Nanobody swaps against S-adenosylmethionine decarboxylase

The target is bacterial S-adenosylmethionine decarboxylase proenzyme: MFSLGKHIIADFYECNQELLNNSFLLQEKLSEAAGKSGATVIRSVFHNFTPQGVSGVVVIAESHICIHTWPEFRYAAVDIFTCGDKMDNYMALDLIRDILQAGIYNVFELKRGNFPKKNRGMALKDE

The starting nanobody, numbered sequentially along its chain: QVQLVESGGGLVQSGDSLRLSCTASGRTISDSSVGWYRQAPGKRRELVADITSRGYILYADSVKGRFTISRDNTKDTVYLQMNSLKPEDTAVYYCNAYDTDITADYWGKGTQVTVSS

Here is the predicted structure of the unmutated complex.
């Protein structure tokens, strides 16, 4: 068996509340976290909701990083989907934890696009 | 080569102020995000304050209202004004600059700040 990608899903609790409602700062700092972790940043899109909260995506050559925040709960949901091993996903999570100033966090990992080895002739995007 | 040099650290008493400076040599940091981090013995390095390349400012909750980060691009220098210092602020303070355009991450060697009661 082989897999096309790895999906890291993280919950961040006890975050900095004002930051969770600042889309411009989150956009810049999450893009920096991706770059520092070895990813190639392509572009990003972030949005502030009314009355509060941010949703955003950083598109990287290795796939993406997403965030959605609930400032009222001091909580952020983050996911990092990558193919290949260029990016250090756990370094990215540590950087994001520092940015969010999270007191507690949970992480789990999924393998995505699982195939039998006899399909090795199929084209893969970034092993 | 880019080098970041921190200065302004020292031994002070609780309630005192200090001003840290981070000056770049070689490549300019005017288009970089610049942050101050600190590390006390036995603790992980933590973000204190950051001024992004677009000018947005982030403070750690523990220093908000007491510390002020500012940038003087004519001197390639970023300052951290630290007021109302507490013993809990005792740490080595590091300057970090990140340049998105060249994907370059630079760290200074640090300056010691010690706050006695």
């Amino acid at each position: 068996m082989f897999s096309l990608g790895k999906h890291i899903i993280a919950d961040f609790y006890e975050c900095n509340q004002e930051l969770l409602n600042n889309s411009f700062l989150l956009q810049e700092k999450l893009s920096e976290a991706a770059g520092k972790s070895g990813a190639t940043v392509i572009r990003s899109v972030f949005h502030n909701f009314t009355p509060q909260g941010v949703s955003g995506v950083v598109v990287i050559a290795e796939s993406h990083i997403c965030i959605h925040t609930w400032p009222e709960f001091r909580y952020a949901a983050v996911d990092i989907f990558t193919c290949g091993d260029k990016m250090d996903n756990y370094m990215a999570l540590d950087l994001i934890r520092d940015i969010l100033q999270a007191g507690i966090y949970n992480v789990f990992e999924l393998k995505r696009g699982n195939f039998p080895k006899k399909n090795r002739g199929m084209a893969l995007k970034d092993e | 080569q880019v080098q970041l040099v921190e200065s302004g650290g020292g031994l002070v008493q609780s309630g005192d102020s200090l001003r840290l400076s981070c000056t770049a040599s070689g490549r300019t940091i005017s288009d970089s995000s610049v942050g101050w981090y600190r590390q006390a013995p036995g603790k992980r390095r933590e973000l204190v304050a950051d001024i992004t390349s677009r000018g947005y400012i982030l403070y750690a909750d523990s220093v908000k209202g007491r510390f002020t980060i500012s940038r003087d691009n004519t001197k390639d220098t970023v300052y951290l004004q630290m007021n109302s210092l507490k013993p809990e602020d005792t740490a080595v303070y590091y300057c970090n600059a990140y340049d998105t355009d060249i994907t370059a991450d630079y760290w200074g060697k640090g300056t010691q700040v010690t706050v006695s009661s």

All structures here are computed, and every outcome reflects a predicted interface rather than a measured affinity.

The first candidate is R54->Y + Y56->M, both in CDR2. Binder R54 lies against target E28 and makes a backbone hydrogen bond to it, while Y56 rests on target F24. The pair comes out behind the baseline, the starting design, in the prediction. M56 reaches both F24 and L25, but Y54 keeps only the packing on E28, and binder D50 stops packing against target K29. Removing a positive charge beside a glutamate may contribute.

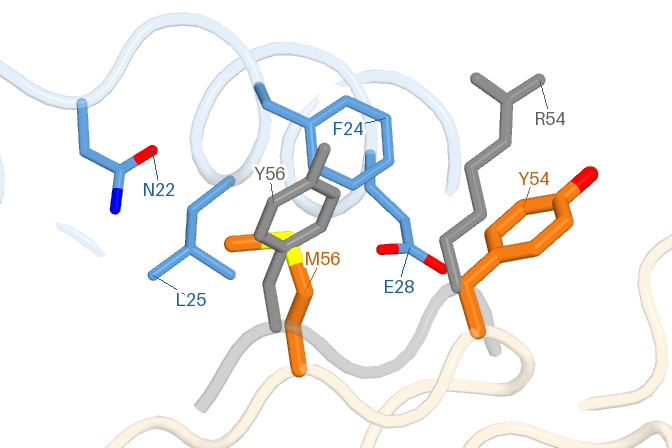
Y56->M and R54->Y near target F24, L25 and E28, with old side chains gray, new ones orange and target residues blue. In every panel, a dashed line is a polar contact in that particular model; the discussion ignores those that don't recur across predictions.

Next is S53->P + R54->K + D101->T. Binder S53 hydrogen-bonds to target E28 through backbone and side chain, R54 also holds E28, and the binder's D101 in CDR3 has no steady contact. Predicted binding is reduced. P53 only grazes E28, K54 packs there without the backbone bond, T101 stays free, and D50 loses its packing on K29. Proline has no backbone NH to donate and restricts the loop, which may be the cost.

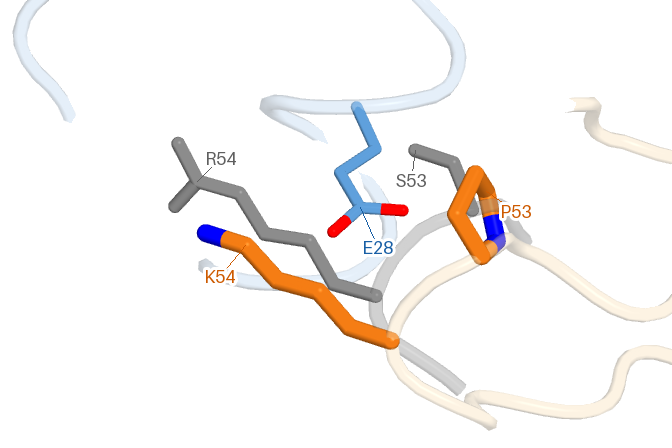
R54->K and S53->P beside target E28.

S53->G + R54->K changes the same two binder neighbors of target E28. Predicted binding is essentially unchanged, and the baseline stays. G53 hardly reaches E28 and K54 simply packs on it, so the hydrogen bonds from these positions appear dispensable. The contrast with the previous candidate points to proline or D101->T as the burden there.

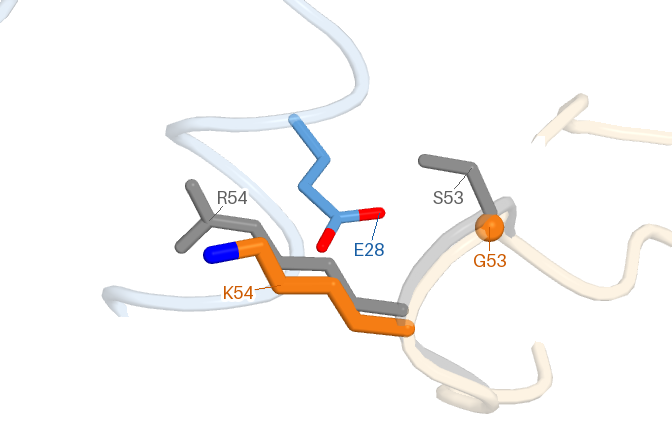
R54->K and S53->G with target E28.

In CDR3, N96->E + Y98->K replaces a hydrogen bond to target K36 and a ring lying across target E32, G35 and K36. This candidate is far inferior by the score, and no reliable binding pose emerges. The new charges could in principle pair with K36 and E32, but a lysine probably cannot replace the broad surface that tyrosine lays on the helix.

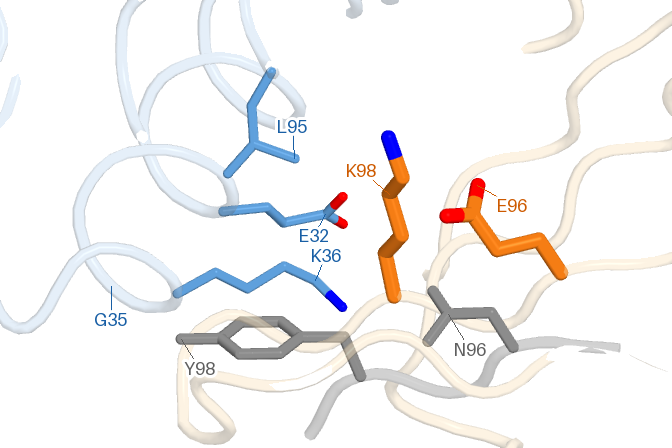
Y98->K and N96->E near target E32, G35, K36 and L95.

S33->A + S53->I + Y59->K alters three hydrogen-bonding binder residues: S33 in CDR1 bonds to target E32, S53 to E28, and the Y59 backbone to the target's loop residue Q101. The combination is predicted to diminish binding sharply. K59 preserves the backbone bond, but A33 and I53 scarcely meet their glutamates, and D50 no longer packs on K29. The missing hydroxyl at 33 and the branched bulk at 53 are both plausible causes.

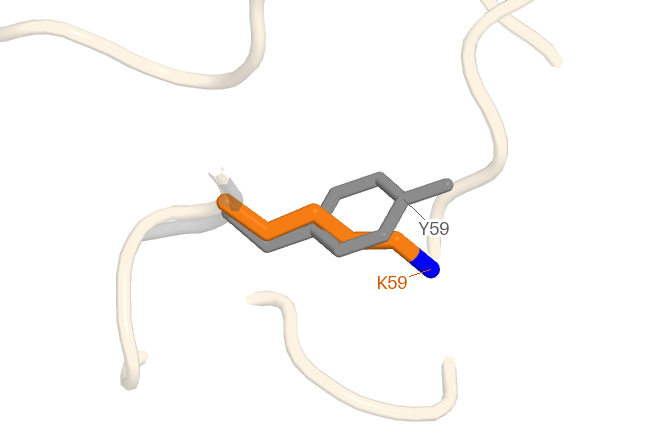
Y59->K, with no target residue close enough to be drawn.

The candidate D50->Y + S53->D + L58->R stays within CDR2. Binder D50 forms a salt bridge with target K29, though it also sits near the like-charged E32. S53 bonds to E28, and L58 nestles against target L19 and L25. It comes out far behind in the prediction, with no dependable placement. The swaps remove an ion pair, put an acid by E28 and bring charge to a leucine patch, any of which could hurt.

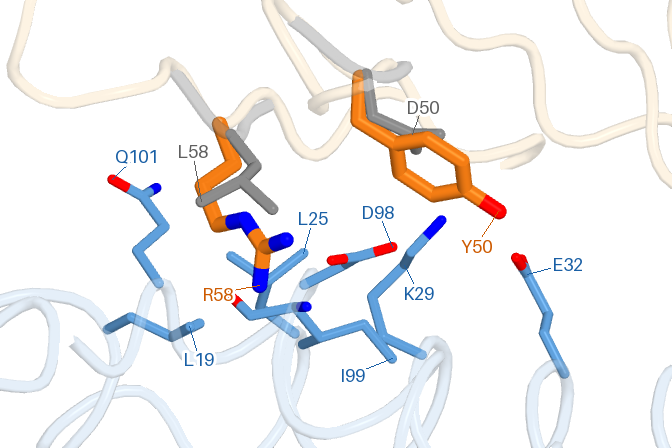
L58->R and D50->Y laid onto the baseline pose, near target L19, L25, K29 and E32.

D50->E + R54->I + Y59->R changes the binder's partners for target K29, E28 and Q101, respectively. Predicted binding is greatly reduced, and the model cannot settle on a pose. Glutamate retains the charge at 50, so either the shorter reach of aspartate matters or the other swaps do the damage.

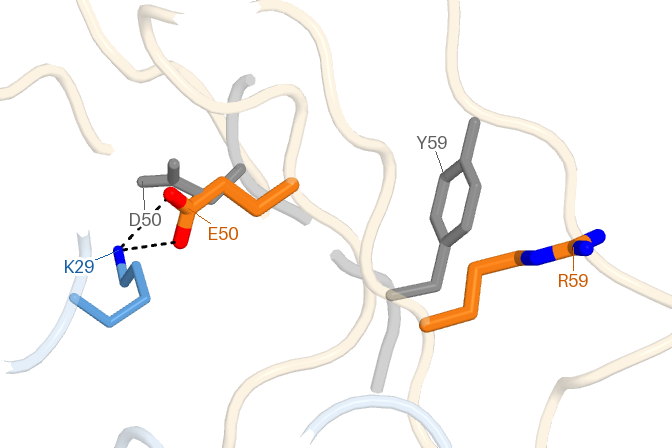
D50->E and Y59->R, with target K29.

With L58->I + Y98->R + T100->R, the binder exchanges the leucine on target L19 and L25, the ring on E32, G35 and K36, and a CDR3 threonine that just brushes E32. The result is much inferior by the score and has no trustworthy pose. The arginines might suit E32, but they also bring positive charge toward K29 and K36 as the aromatic contact disappears. Isoleucine's effect cannot be separated out.

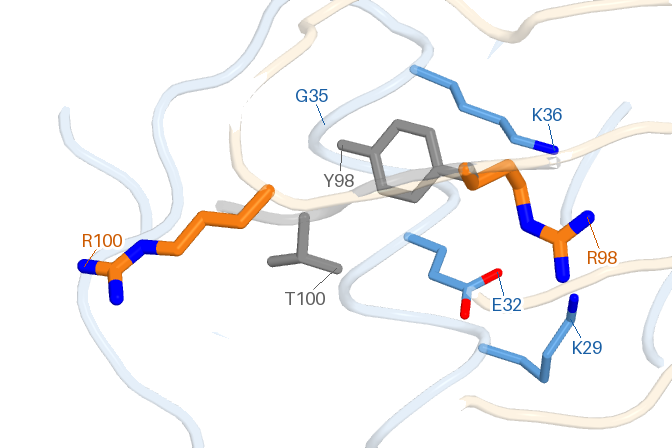
Y98->R and T100->R laid onto the baseline pose, near target K29, E32, G35 and K36.

Y59->L + Y98->M replaces two binder tyrosines, one whose backbone bonds to target Q101 and one that covers the helix around G35. Predicted binding falls steeply, leaving no convincing complex. Since leucine can still offer a backbone bond, suspicion falls on the lost ring at 98, although Y59 may also support the binder's own structure.

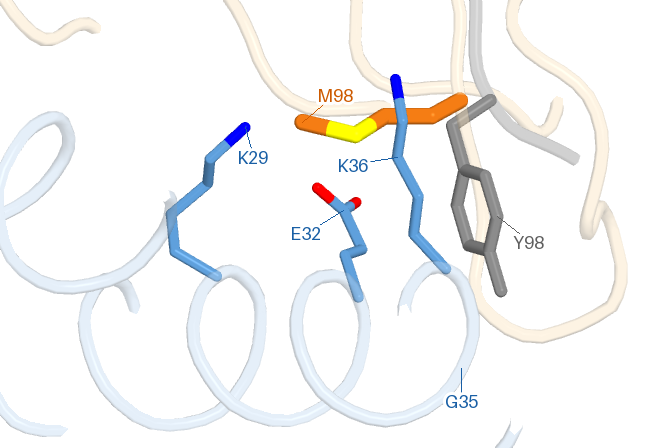
Y98->M near target K29, E32, G35 and K36.

R54->Q + Y98->F takes the charge from the binder residue on target E28 and the hydroxyl from the ring on E32, G35 and K36. The pair is predicted to diminish binding. F98 retains the ring's contacts, Q54 packs on E28 without the backbone bond, and binder T103 now settles against G35. A ring at 98 seems able to preserve the pose, while the deficit could come from either the charge or the hydroxyl.

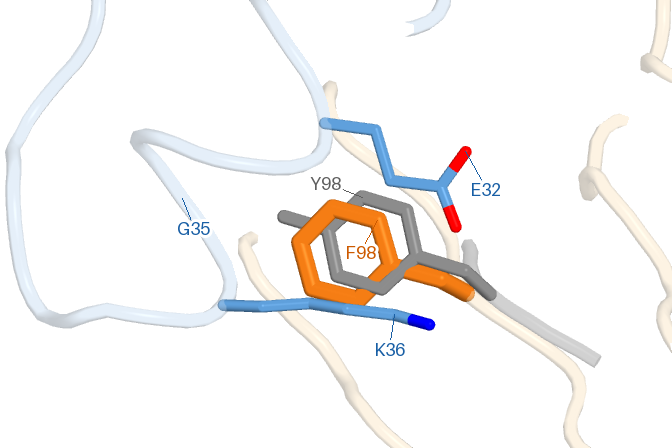
Y98->F against target E32, G35 and K36.

D50->Q + R54->Y neutralizes the binder's acid at target K29 and its base at E28. This comes out well behind in the prediction, and the pose becomes uncertain. Y54 also appears in the first candidate, which keeps its pose, so losing the D50 salt bridge is the likelier cause of the larger drop.

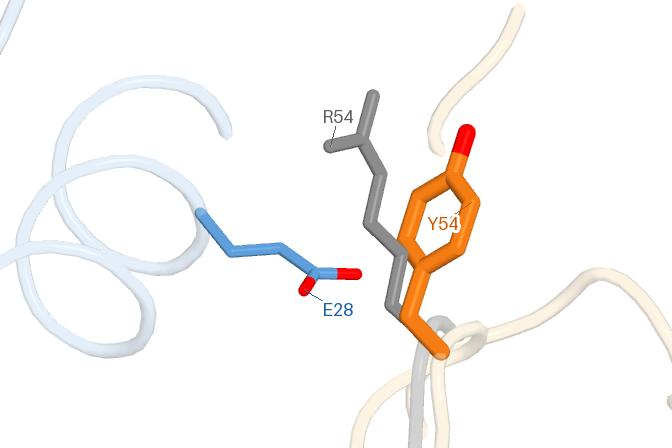
R54->Y laid onto the baseline pose, beside target E28.

Next, S53->Y + R54->K + Y56->R changes two binder contacts with target E28 and the one with F24. Predicted binding is strongly reduced, with no credible docking. K54 is tolerated alongside glycine earlier, which suggests crowding by tyrosine at 53 or a poor match between arginine and the nonpolar F24.

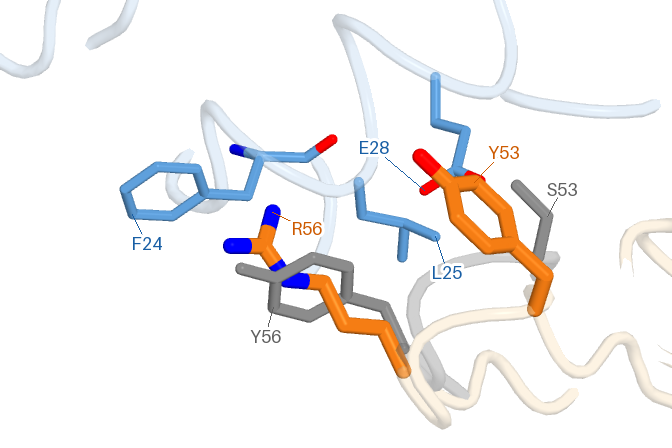
Y56->R and S53->Y laid onto the baseline pose, near target F24, L25 and E28.

D50->K + S53->E + N96->Y replaces the binder's polar links to target K29, E28 and K36. The candidate is greatly inferior by the score and docks differently. K50 now bonds to the backbone of target D94 and pairs with target D98, E53 sits near that same like-charged D98, and Y96 leans on target L95. In the original pose K50 would face K29 and E53 would face E28, so repulsion may drive the move.

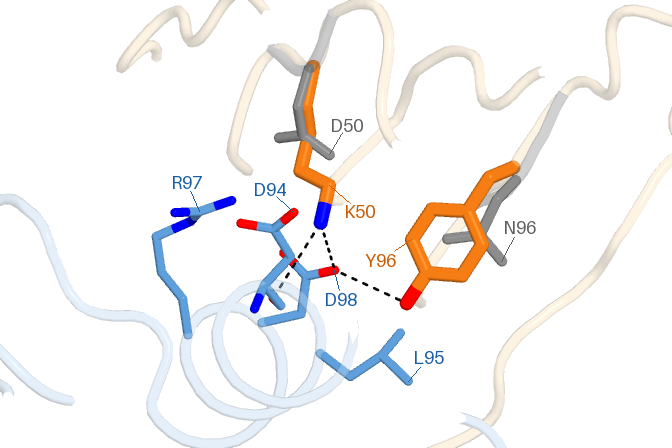
D50->K and N96->Y near target D94, L95, R97 and D98, with the old binder laid onto the new pose.

S33->F + D50->Y + S53->H puts rings in place of the small binder residues that bond to target E32, K29 and E28. It is predicted to diminish binding severely, and no pose is well supported. This charged helix face probably needs compact polar partners and leaves little room for so much bulk.

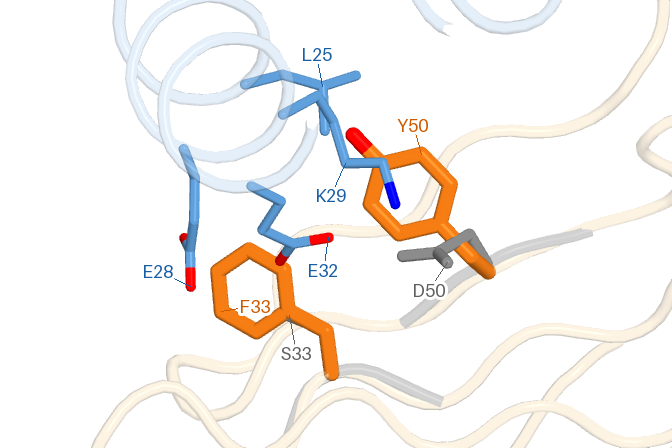
D50->Y and S33->F laid onto the baseline pose, near target L25, E28, K29 and E32.

In T52->N + L58->V + Y59->E, the outgoing threonine both packs on and hydrogen-bonds to target E28, the leucine contacts L19 and L25, and the tyrosine's backbone bonds to Q101. The candidate comes out a long way behind in the prediction, without a reliable pose. Valine may be too short for the leucine patch, and asparagine may fit E28 less well, but neither is tested alone.

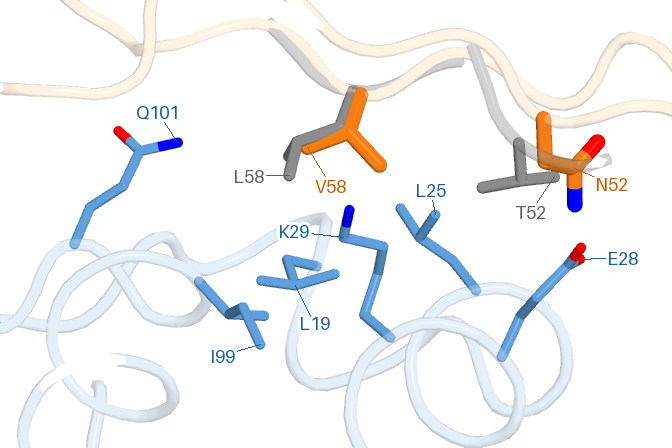
L58->V and T52->N laid onto the baseline pose, near target L19, L25, E28 and K29.

S53->A + Y56->L swaps the binder serine bonded to target E28 and the tyrosine resting on F24. Predicted binding is improved, and both swaps enter the baseline. A53 keeps the backbone bond to E28, and L56 contacts L25 as well as F24. Alanine plausibly holds the loop's shape without crowding, while leucine suits the nonpolar patch. Methionine reaches the same target residues in the first candidate, however, so that contact alone does not ensure a gain.

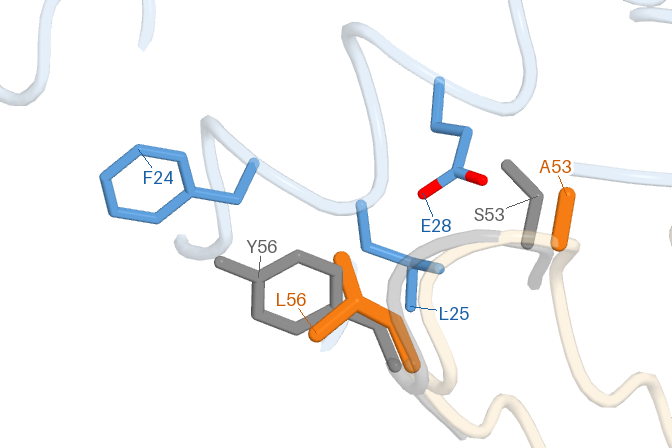
Y56->L and S53->A near target F24, L25 and E28.

On this baseline comes R54->K + G55->N + T103->N. Binder R54 packs on and backbone-bonds to target E28, G55 has no lasting contact, and T103 in CDR3 only skims target G35. The candidate is superior by the score, and all three swaps are kept. N103 packs on G35 and hydrogen-bonds to its backbone, which glycine leaves accessible. K54 still rests on E28, N55 stays free, and A53 loses its backbone bond. The added bond at G35 is the most visible explanation, though no variant isolates it.

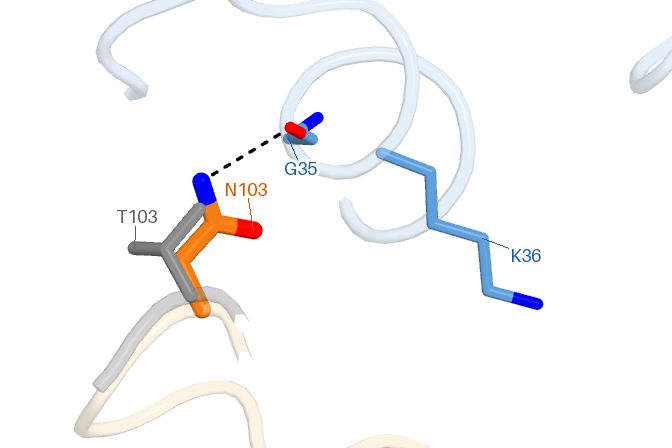
T103->N beside target G35 and K36.

The best design overall carries S53->A + R54->K + G55->N + Y56->L + T103->N. It comes out ahead of the start in the prediction, with a moderately confident interface: QVQLVESGGGLVQSGDSLRLSCTASGRTISDSSVGWYRQAPGKRRELVADITAKNLILYADSVKGRFTISRDNTKDTVYLQMNSLKPEDTAVYYCNAYDTDINADYWGKGTQVTVSS

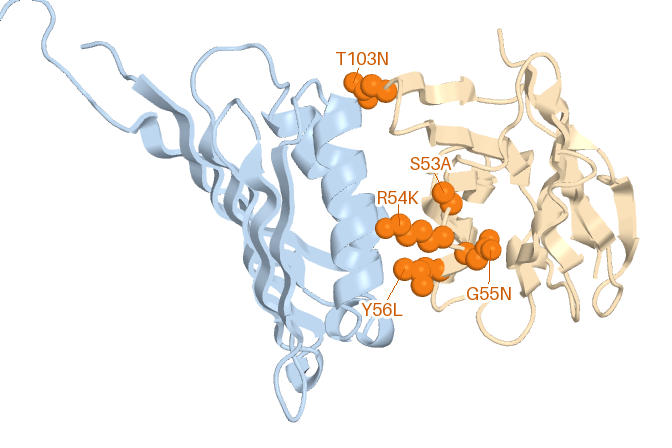
The whole final complex, with the target pale blue, the binder pale orange and side chains that differ from the start as orange spheres.

The predictions favor a binder that follows the target helix from F24 to K36. At one end, leucines at binder 56 and 58 cover target L19, F24 and L25. In the middle, compact polar residues meet the charges: T52 at target E28, D50 at K29 and S33 at E32. Binder 53 does best small, as alanine, and 54 positively charged. At the other end, the favored set is tyrosine at binder 98 over target E32 and K36, N96 and D105 against K36, and asparagine at 103 for the G35 backbone.

Around the edge, the modelled complex has binder Y59 backbone-bonded to target N16 and Q101, and framework R44, D61 and K64 paired with target D98, R74 and E18, though no swap tests these framework residues. The predictions argue against replacing D50, losing the ring at 98, placing bulk or acid at 53, or bringing charge to 56 and 58. Because every candidate combines swaps, these preferences remain inferences about each position.